Biochemist: The target is a bacterial thioredoxin domain-containing protein: MRKLFYLLIATLVLVSCGNGAKKKTVENQAEEIQSNRIEVLYFHGAQRCITCRAIEANTVALLDSLYSKEKADGKIIYKVIDISKKENEAIANKYEVTWSSLFVNAWKDGKENVNNMTEFSFSNAKNAPDKFKEGIKSKIDELLKQL

The starting minibinder is: KRRRREIEAMFRKLLRMLRQEFPGDPIIPMMERFLARGDPSDRDMVEQMLSMVDSVETLLRRKAEERGMTRRIRRLLYGAWEMRDLLEEFRQ

A model of the two together, with the target as the first chain:
């Protein structure tokens, strides 16, 4: 019985052939985990300007202090993306990113609500970090209510 | 040393994007002539690059007034802001 449960990945082909309810449950769990979430995307180049570093540091501080549960649950996903690396070309092109940028996006029912916070971040992250954190928090909380 | 080469690479990146969007603008040959110069001191490099970045932002604001804040203009503004921040840090 325990080997049958742990080997279900290897034997799922056999069980999947015979059991549609089990397949449906797995699909619902995967869809729920992947479809409704907030993505905080920080893009940077090889060069890390002082404001660029402040954006990253203050975003991490905010997420760790107020959203640790949402990060652990997968409701908020934070990604740091170096746009000078070839493997990140596709995601940078998707959001038309060429310079350091911050996005606070929501995925709901397979649709993405894109919010480019780059100008706000450059204006506030270095010289007004509390204002920066409050603005990013306000956007996250707005989007969380809409999930 | 290493920081200076990085600043120059970012300045060349900004110039490439500007040339693509506004090839006829006087800022293009101005930036090109600056890059073709010899080896200016760090102070001279920073002050001249800051002056050109200010001119770039002025150009971009004027273009935004004429045609609206397009995604291409906004992307160039991000480059100008990042470049200024790098230059101001290097001057310190």
């Amino acid at each position: 019985m325990r080997k049958l449960f742990y080997l279900l990945i290897a034997t799922l082909v056999l069980v999947s052939c015979g059991n549609g309810a089990k397949k449906k449950t797995v699909e619902n769990q995967a869809e729920e985990i992947q479809s409704n979430r907030i993505e905080v995307l920080y893009f940077h180049g090889a060069q890390r300007c002082i404001t660029c570093r402040a954006i990253e540091a203050n975003t991490v501080a905010l997420l760790d202090s107020l959203y640790s549960k949402e990060k652990a649950d997968g409701k908020i996903i934070y990604k740091v993306i170096d746009i000078s690396k070839k493997e990140n070309e596709a995601i940078a092109n998707k959001y038309e990113v060429t310079w350091s940028s911050l996005f606070v996006n929501a995925w709901k029912d397979g649709k993405e609500n894109v919010n480019n916070m780059t100008e706000f971040s450059f204006s506030n992250a270095k010289n007004a970090p509390d204002k920066f954190k409050e603005g990013i928090k306000s956007k996250i909380d707005e989007l969380l209510k809409q999930l | 040393k290493r920081r200076r080469r990085e600043i120059e690479a970012m300045f060349r990146k900004l110039l490439r994007m500007l040339r693509q969007e506004f090839p006829g603008d006087p800022i293009i040959p101005m930036m090109e002539r600056f890059l073709a110069r010899g080896d200016p001191s760090d102070r001279d490099m920073v002050e001249q690059m800051l002056s050109m970045v200010d001119s770039v932002e002025t150009l971009l604001r004027r273009k935004a007034e004429e045609r609206g804040m397009t995604r291409r203009i906004r992307r160039l503004l991000y480059g100008a802001w990042e470049m200024r921040d790098l230059l101001e840090e290097f001057r310190q």

Structural biologist: Every structure and outcome here is a computed prediction, with no laboratory measurement behind it.

Biochemist: Evaluate binder lysine 13 to serine with arginine 71 to tyrosine: is predicted binding better, worse or equivalent?

Structural biologist: Far worse. In the starting design, Lys13 hydrogen-bonds to the backbone of target Thr98 and lies against Thr98 and Trp99, while Arg71 forms a salt bridge with target Glu96. The variant cannot be placed reliably, so its contacts are unknown. The starting design remains the parent, the best so far.

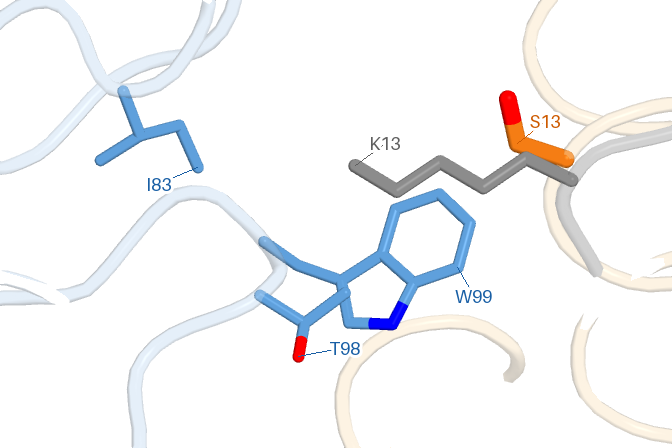
Binder lysine 13 to serine, with the old side chain gray, the new one orange, and target Ile83, Thr98 and Trp99 blue. These views use one predicted model apiece and draw its polar contacts as dashes; only those that persist from model to model count as bonds in the text.

Biochemist: Aspartate 85 to phenylalanine: good or bad idea for modelled binding?

Structural biologist: Bad idea; predicted binding drops sharply. Asp85 hydrogen-bonds to the target backbone at Ile50 and Thr51, bonds to the Thr51 side chain, and pairs with Lys126. Phenylalanine only rests against target Phe122, which binder Trp81 and Glu82 stop touching. The ring probably cannot compensate for that polar network.

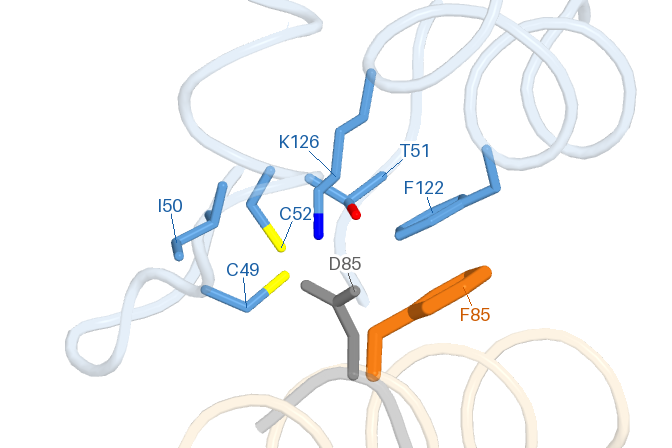
Aspartate 85 to phenylalanine, near target Ile50, Thr51, Phe122 and Lys126.

Biochemist: Is lysine 13 to glycine with leucine 86 to valine a predicted improvement?

Structural biologist: No, a large regression. The parent's Leu86 touches target Gln47 and Cys49, but the variant has no trustworthy placement to compare. Glycine removes the Lys13 side chain, and both new residues tend to weaken helices, so either swap could be responsible.

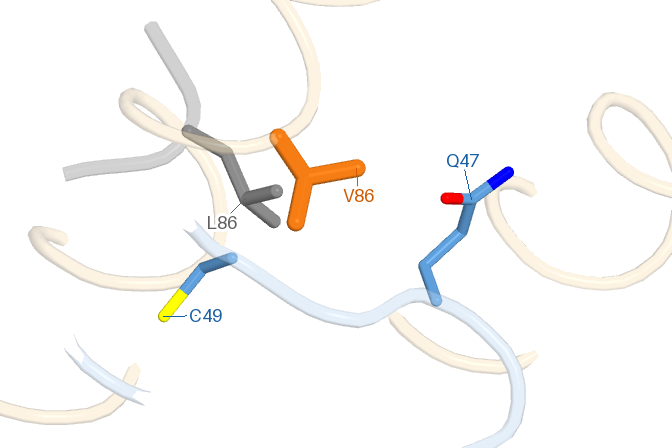
Leucine 86 to valine, near target Gln47 and Cys49.

Biochemist: After arginine 75 to glutamine, is the binder expected to attach better?

Structural biologist: Yes, it attaches better in the prediction. Arg75, on binder helix 4, only grazes the target. Glutamine settles against target Glu96 and Val97 and hydrogen-bonds to the backbone of Thr98 and Trp99 and the side chains of Thr98 and Ser101. Binder Tyr78 loses contact with target Trp99, but the shorter amide, both donor and acceptor, seems well matched to this loop. This becomes the parent.

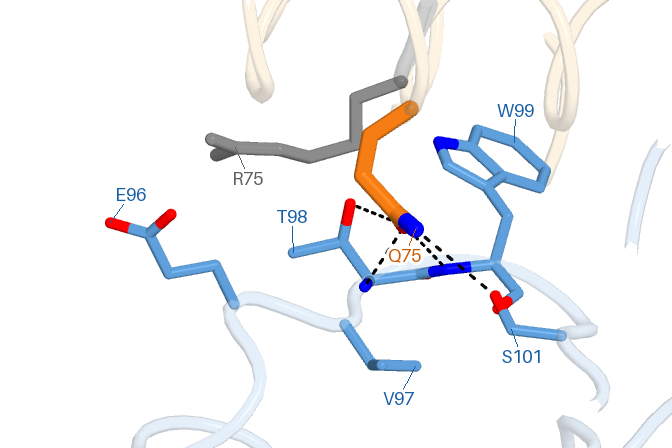
Arginine 75 to glutamine, near target Glu96, Val97, Thr98, Trp99 and Ser101.

Biochemist: Does lysine 13 to tryptophan with arginine 71 to histidine sacrifice predicted strength?

Structural biologist: Yes, a great deal. Trp13 touches target Thr98 and Trp99 without lysine's hydrogen bond. His71 trades the salt bridge with target Glu96 for a bond to its backbone. Binder Met17 also loses target Thr98 and Trp99, perhaps crowded by the new tryptophan.

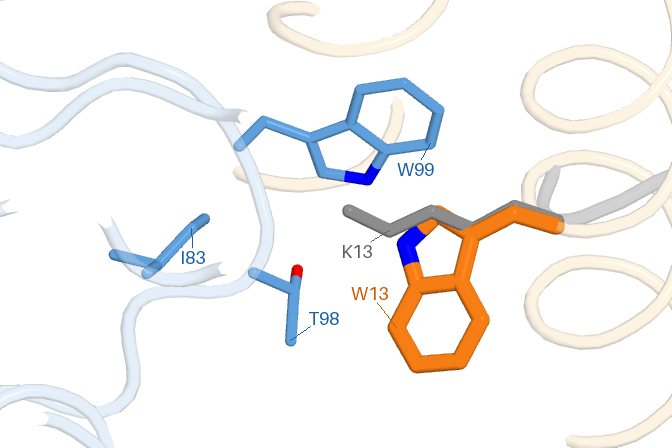
Lysine 13 to tryptophan, near target Ile83, Thr98 and Trp99.

Biochemist: Is modelled binding lost with leucine 14 to valine and glutamate 89 to aspartate?

Structural biologist: Yes, it declines steeply. Position 14 still touches target Trp99 and position 89 still touches target Ile50, but the salt bridge to target Arg53 disappears, presumably beyond aspartate's reach. Binder Gln75 and Tyr78 gain contacts without rescuing the design, and valine may share the blame.

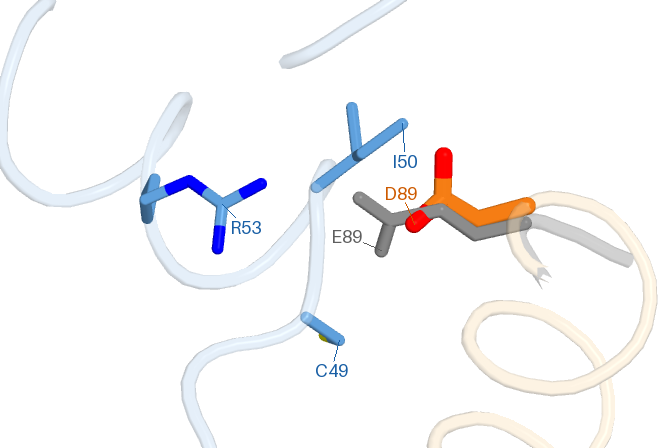
Glutamate 89 to aspartate, near target Cys49, Ile50 and Arg53.

Biochemist: Evaluate methionine 10 to valine with leucine 86 to histidine: better, worse or equivalent?

Structural biologist: A better binder, as predicted. Val10 keeps methionine's contacts with target Gln47 and Trp99. His86 keeps leucine's contacts with target Gln47 and Cys49 and adds Arg48. A polar ring may suit that loop, though this round cannot separate the swaps. Both carry forward.

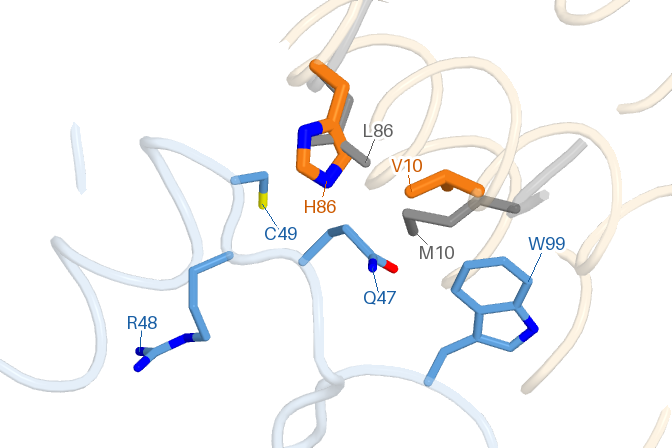
Leucine 86 to histidine and methionine 10 to valine, near target Gln47, Arg48, Cys49 and Trp99.

Biochemist: Tyrosine 78 to valine: good or bad idea?

Structural biologist: Bad idea; computed binding drops. Tyr78 hydrogen-bonds to target Asn116 and leans on Thr118. Valine touches target Trp99, Thr118 and Phe122 but cannot make that bond, and binder Gln75 rearranges, losing its bonds to target Thr98 while gaining others. Here the added packing apparently falls short.

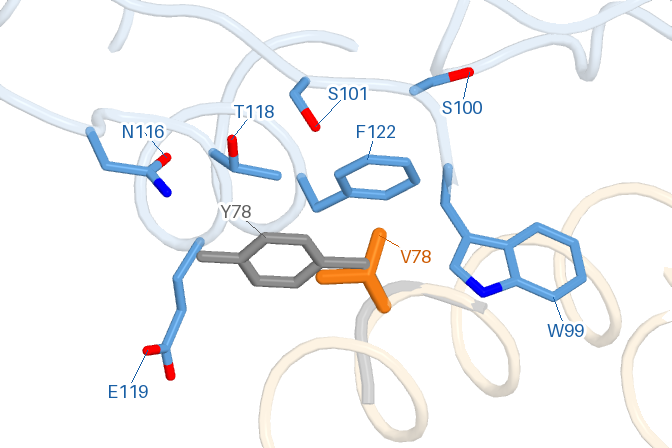
Tyrosine 78 to valine, near target Trp99, Asn116, Thr118 and Phe122.

Biochemist: Does arginine 71 to histidine with glutamate 82 to tryptophan improve predicted binding?

Structural biologist: No, it is a major regression. Glu82 hydrogen-bonds to both the backbone and side chain of target Ser100. Tryptophan touches more of the target, including Thr51, Ile55 and Phe122, but keeps only the backbone bond. His71 again gives up the salt bridge, and binder Gln75 loses its bond to target Ser101. Bulk may be disturbing a precise polar fit.

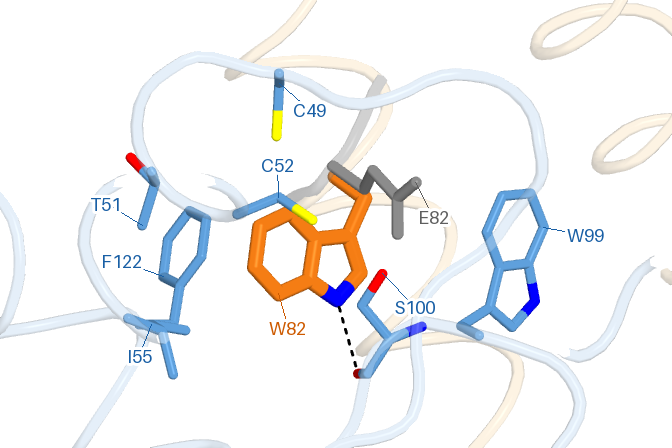
Glutamate 82 to tryptophan, near target Cys49, Cys52, Trp99, Ser100 and Phe122.

Biochemist: After methionine 17 to glutamate and glutamine 75 to arginine, does the modelled binder attach better?

Structural biologist: No, about as before. Arg75 loses glutamine's hydrogen bonds and merely touches target Thr98. Glu17 keeps methionine's packing against target Thr98 and Trp99 and adds hydrogen bonds to both. Gain and loss may cancel, and the parent stays.

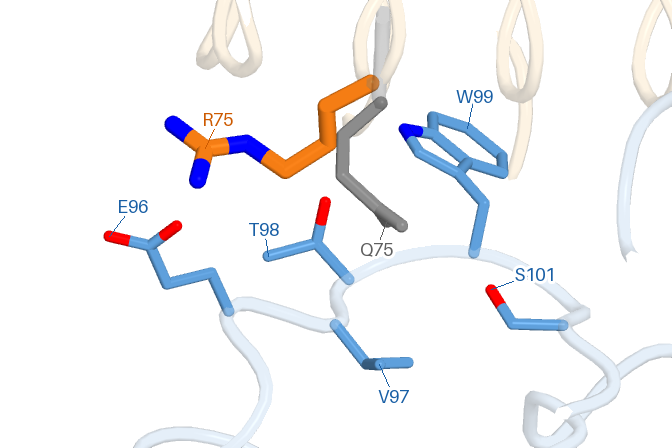
Glutamine 75 to arginine, near target Val97, Thr98, Trp99 and Ser101.

Biochemist: Does lysine 13 to phenylalanine with glutamine 75 to leucine sacrifice expected strength?

Structural biologist: Yes, heavily. Phe13 lies against target Thr98 and Trp99 but lacks lysine's backbone bond, and Leu75 hardly reaches that loop. Neither side chain can hydrogen-bond, which plausibly explains their combined cost.

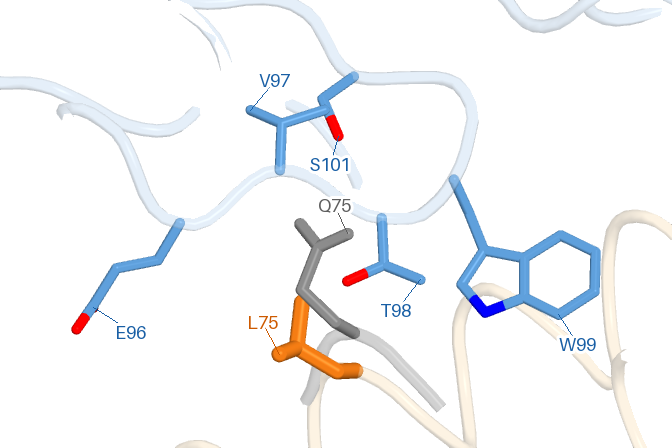
Glutamine 75 to leucine, near target Glu96, Thr98, Trp99 and Ser101.

Biochemist: Is predicted binding lost with glutamine 75 to phenylalanine and tyrosine 78 to glutamate?

Structural biologist: Yes, it falls a long way. Phe75 touches target Glu96 and bonds to Trp99 through its own backbone, but glutamine's side-chain network is gone. Glu78 contacts target Trp99 and Thr118 without tyrosine's bond to Asn116. Either loss could matter.

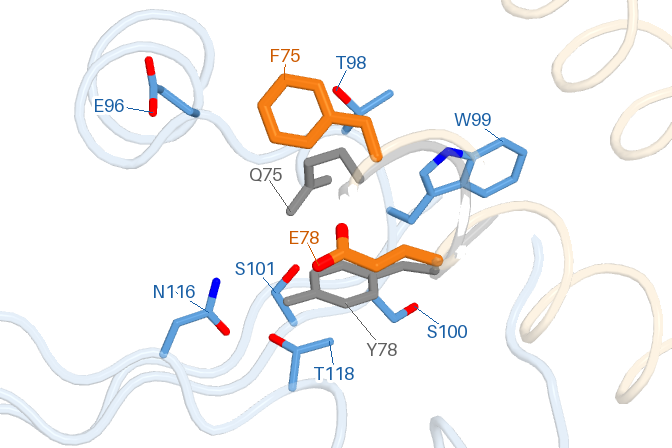
Glutamine 75 to phenylalanine and tyrosine 78 to glutamate, near target Glu96, Trp99, Asn116 and Thr118.

Biochemist: Evaluate methionine 17 to glutamate with arginine 71 to serine: better, worse or equivalent?

Structural biologist: The prediction is a better binder. Glu17 again adds hydrogen bonds to target Thr98 and Trp99. Ser71 replaces the salt bridge to target Glu96 with a hydrogen bond and close packing, so that charge pair appears dispensable. Binder Gln75 gains contact with Glu96 and drops its bond to the Thr98 side chain. Neither swap earns sole credit, and both enter the parent.

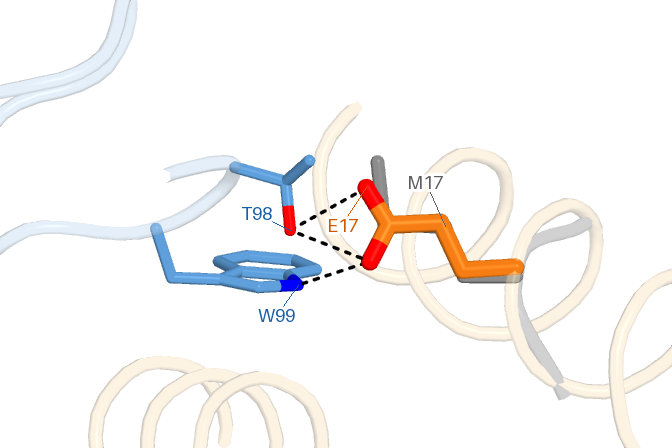
Methionine 17 to glutamate, near target Thr98 and Trp99.

Biochemist: Lysine 13 to arginine with aspartate 85 to lysine: good or bad idea?

Structural biologist: Bad idea; predicted binding plunges, and the binder shifts on the target. Arg13 makes no lasting contact. Lys85 abandons aspartate's hydrogen bonds and salt bridge, touching only target Phe122. A positive charge probably fits poorly beside target Lys126.

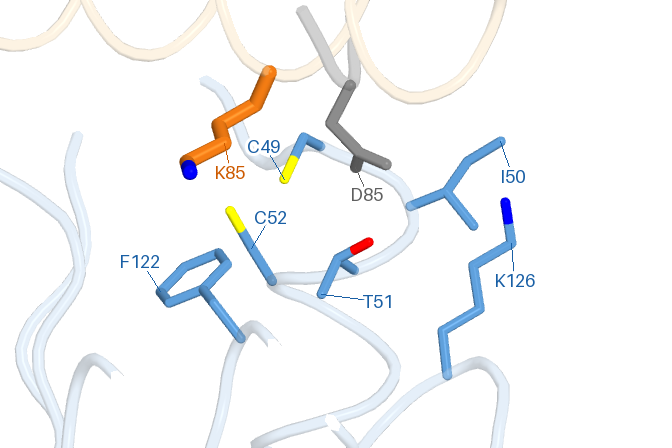
Aspartate 85 to lysine, near target Ile50, Thr51, Phe122 and Lys126.

Biochemist: Is glutamate 17 to leucine an improvement?

Structural biologist: No; modelled binding is neither better nor worse, and the parent stays. Leucine keeps contact with target Trp99 but loses Thr98 and the hydrogen bonds. Hydrophobic packing may serve equally well here, which cautions against crediting glutamate's bonds for the earlier gain.

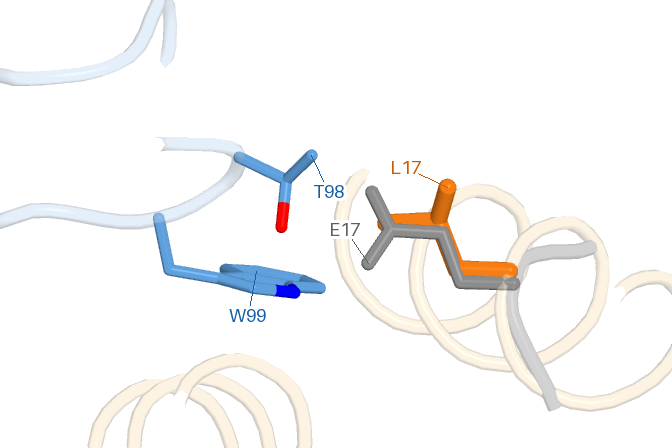
Glutamate 17 to leucine, near target Thr98 and Trp99.

Biochemist: After glutamate 8 to lysine and tyrosine 78 to valine, is the binder predicted to attach better?

Structural biologist: No, about as before, so neither swap is kept. Position 8 has no persistent target contact either way. Val78 again exchanges the bond to target Asn116 for contact with Trp99 and Phe122. That swap hurts on its own in the earlier parent; the contacts do not settle whether Lys8 or the newer parent makes the difference.

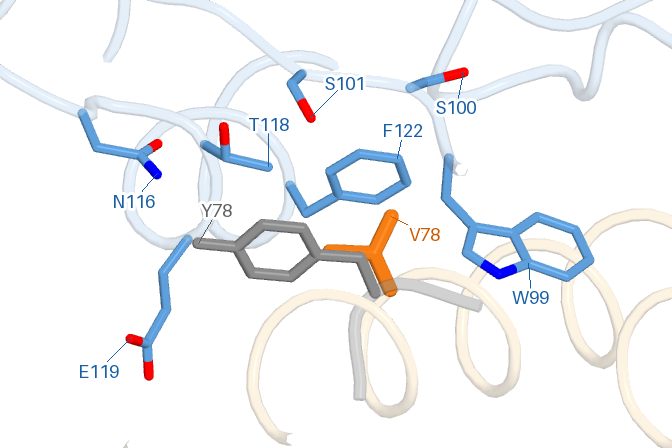
Tyrosine 78 to valine, near target Trp99, Asn116, Thr118 and Phe122.

Biochemist: Which design comes out best overall?

Structural biologist: The current parent: KRRRREIEAVFRKLLRELRQEFPGDPIIPMMERFLARGDPSDRDMVEQMLSMVDSVETLLRRKAEERGMTSRIRQLLYGAWEMRDHLEEFRQ

It carries methionine 10 to valine, methionine 17 to glutamate, arginine 71 to serine, arginine 75 to glutamine and leucine 86 to histidine. It is predicted to bind far better than the start, with a confidently modelled interface.

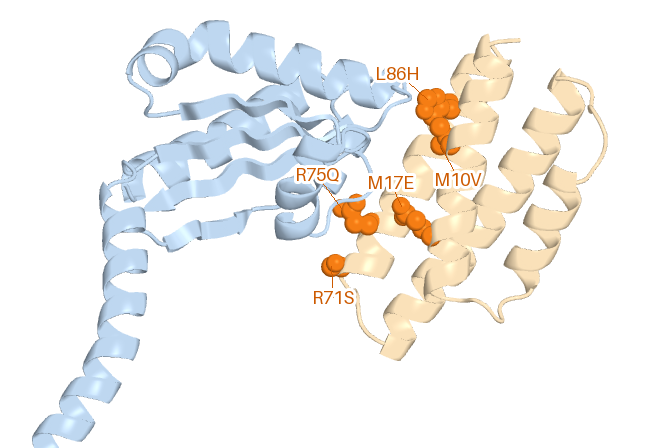
The final complex, with the target pale blue, the binder pale orange and side chains that differ from the start as orange spheres.

Biochemist: What does this target want from a binder?

Structural biologist: The predictions favor well-placed polar side chains on binder helix 4. Single swaps give the clearest support to Gln75, bonding along target Thr98, Trp99 and Ser101, and to Asp85, meeting target Ile50, Thr51 and Lys126. Paired swaps suggest keeping Glu82 for target Ser100, Glu89 for target Arg53, and His86 beside target Gln47 to Cys49. Serine suffices at 71, Tyr78 helps in at least one setting, and Trp81, never varied, covers target Glu119 and Phe122.

On helix 1, they favor Val10, Lys13, Leu14 and either glutamate or leucine at 17, gathered around target Trp99. Every design lacking Lys13 fares far worse, though each carries another swap too. They weigh against replacing the hydrogen-bonding side chains at 13, 75, 82 and 85 with bulky hydrophobic ones, reversing the charge at 85, and possibly shortening the acid at 89. Touching more of this target does not by itself improve predicted binding.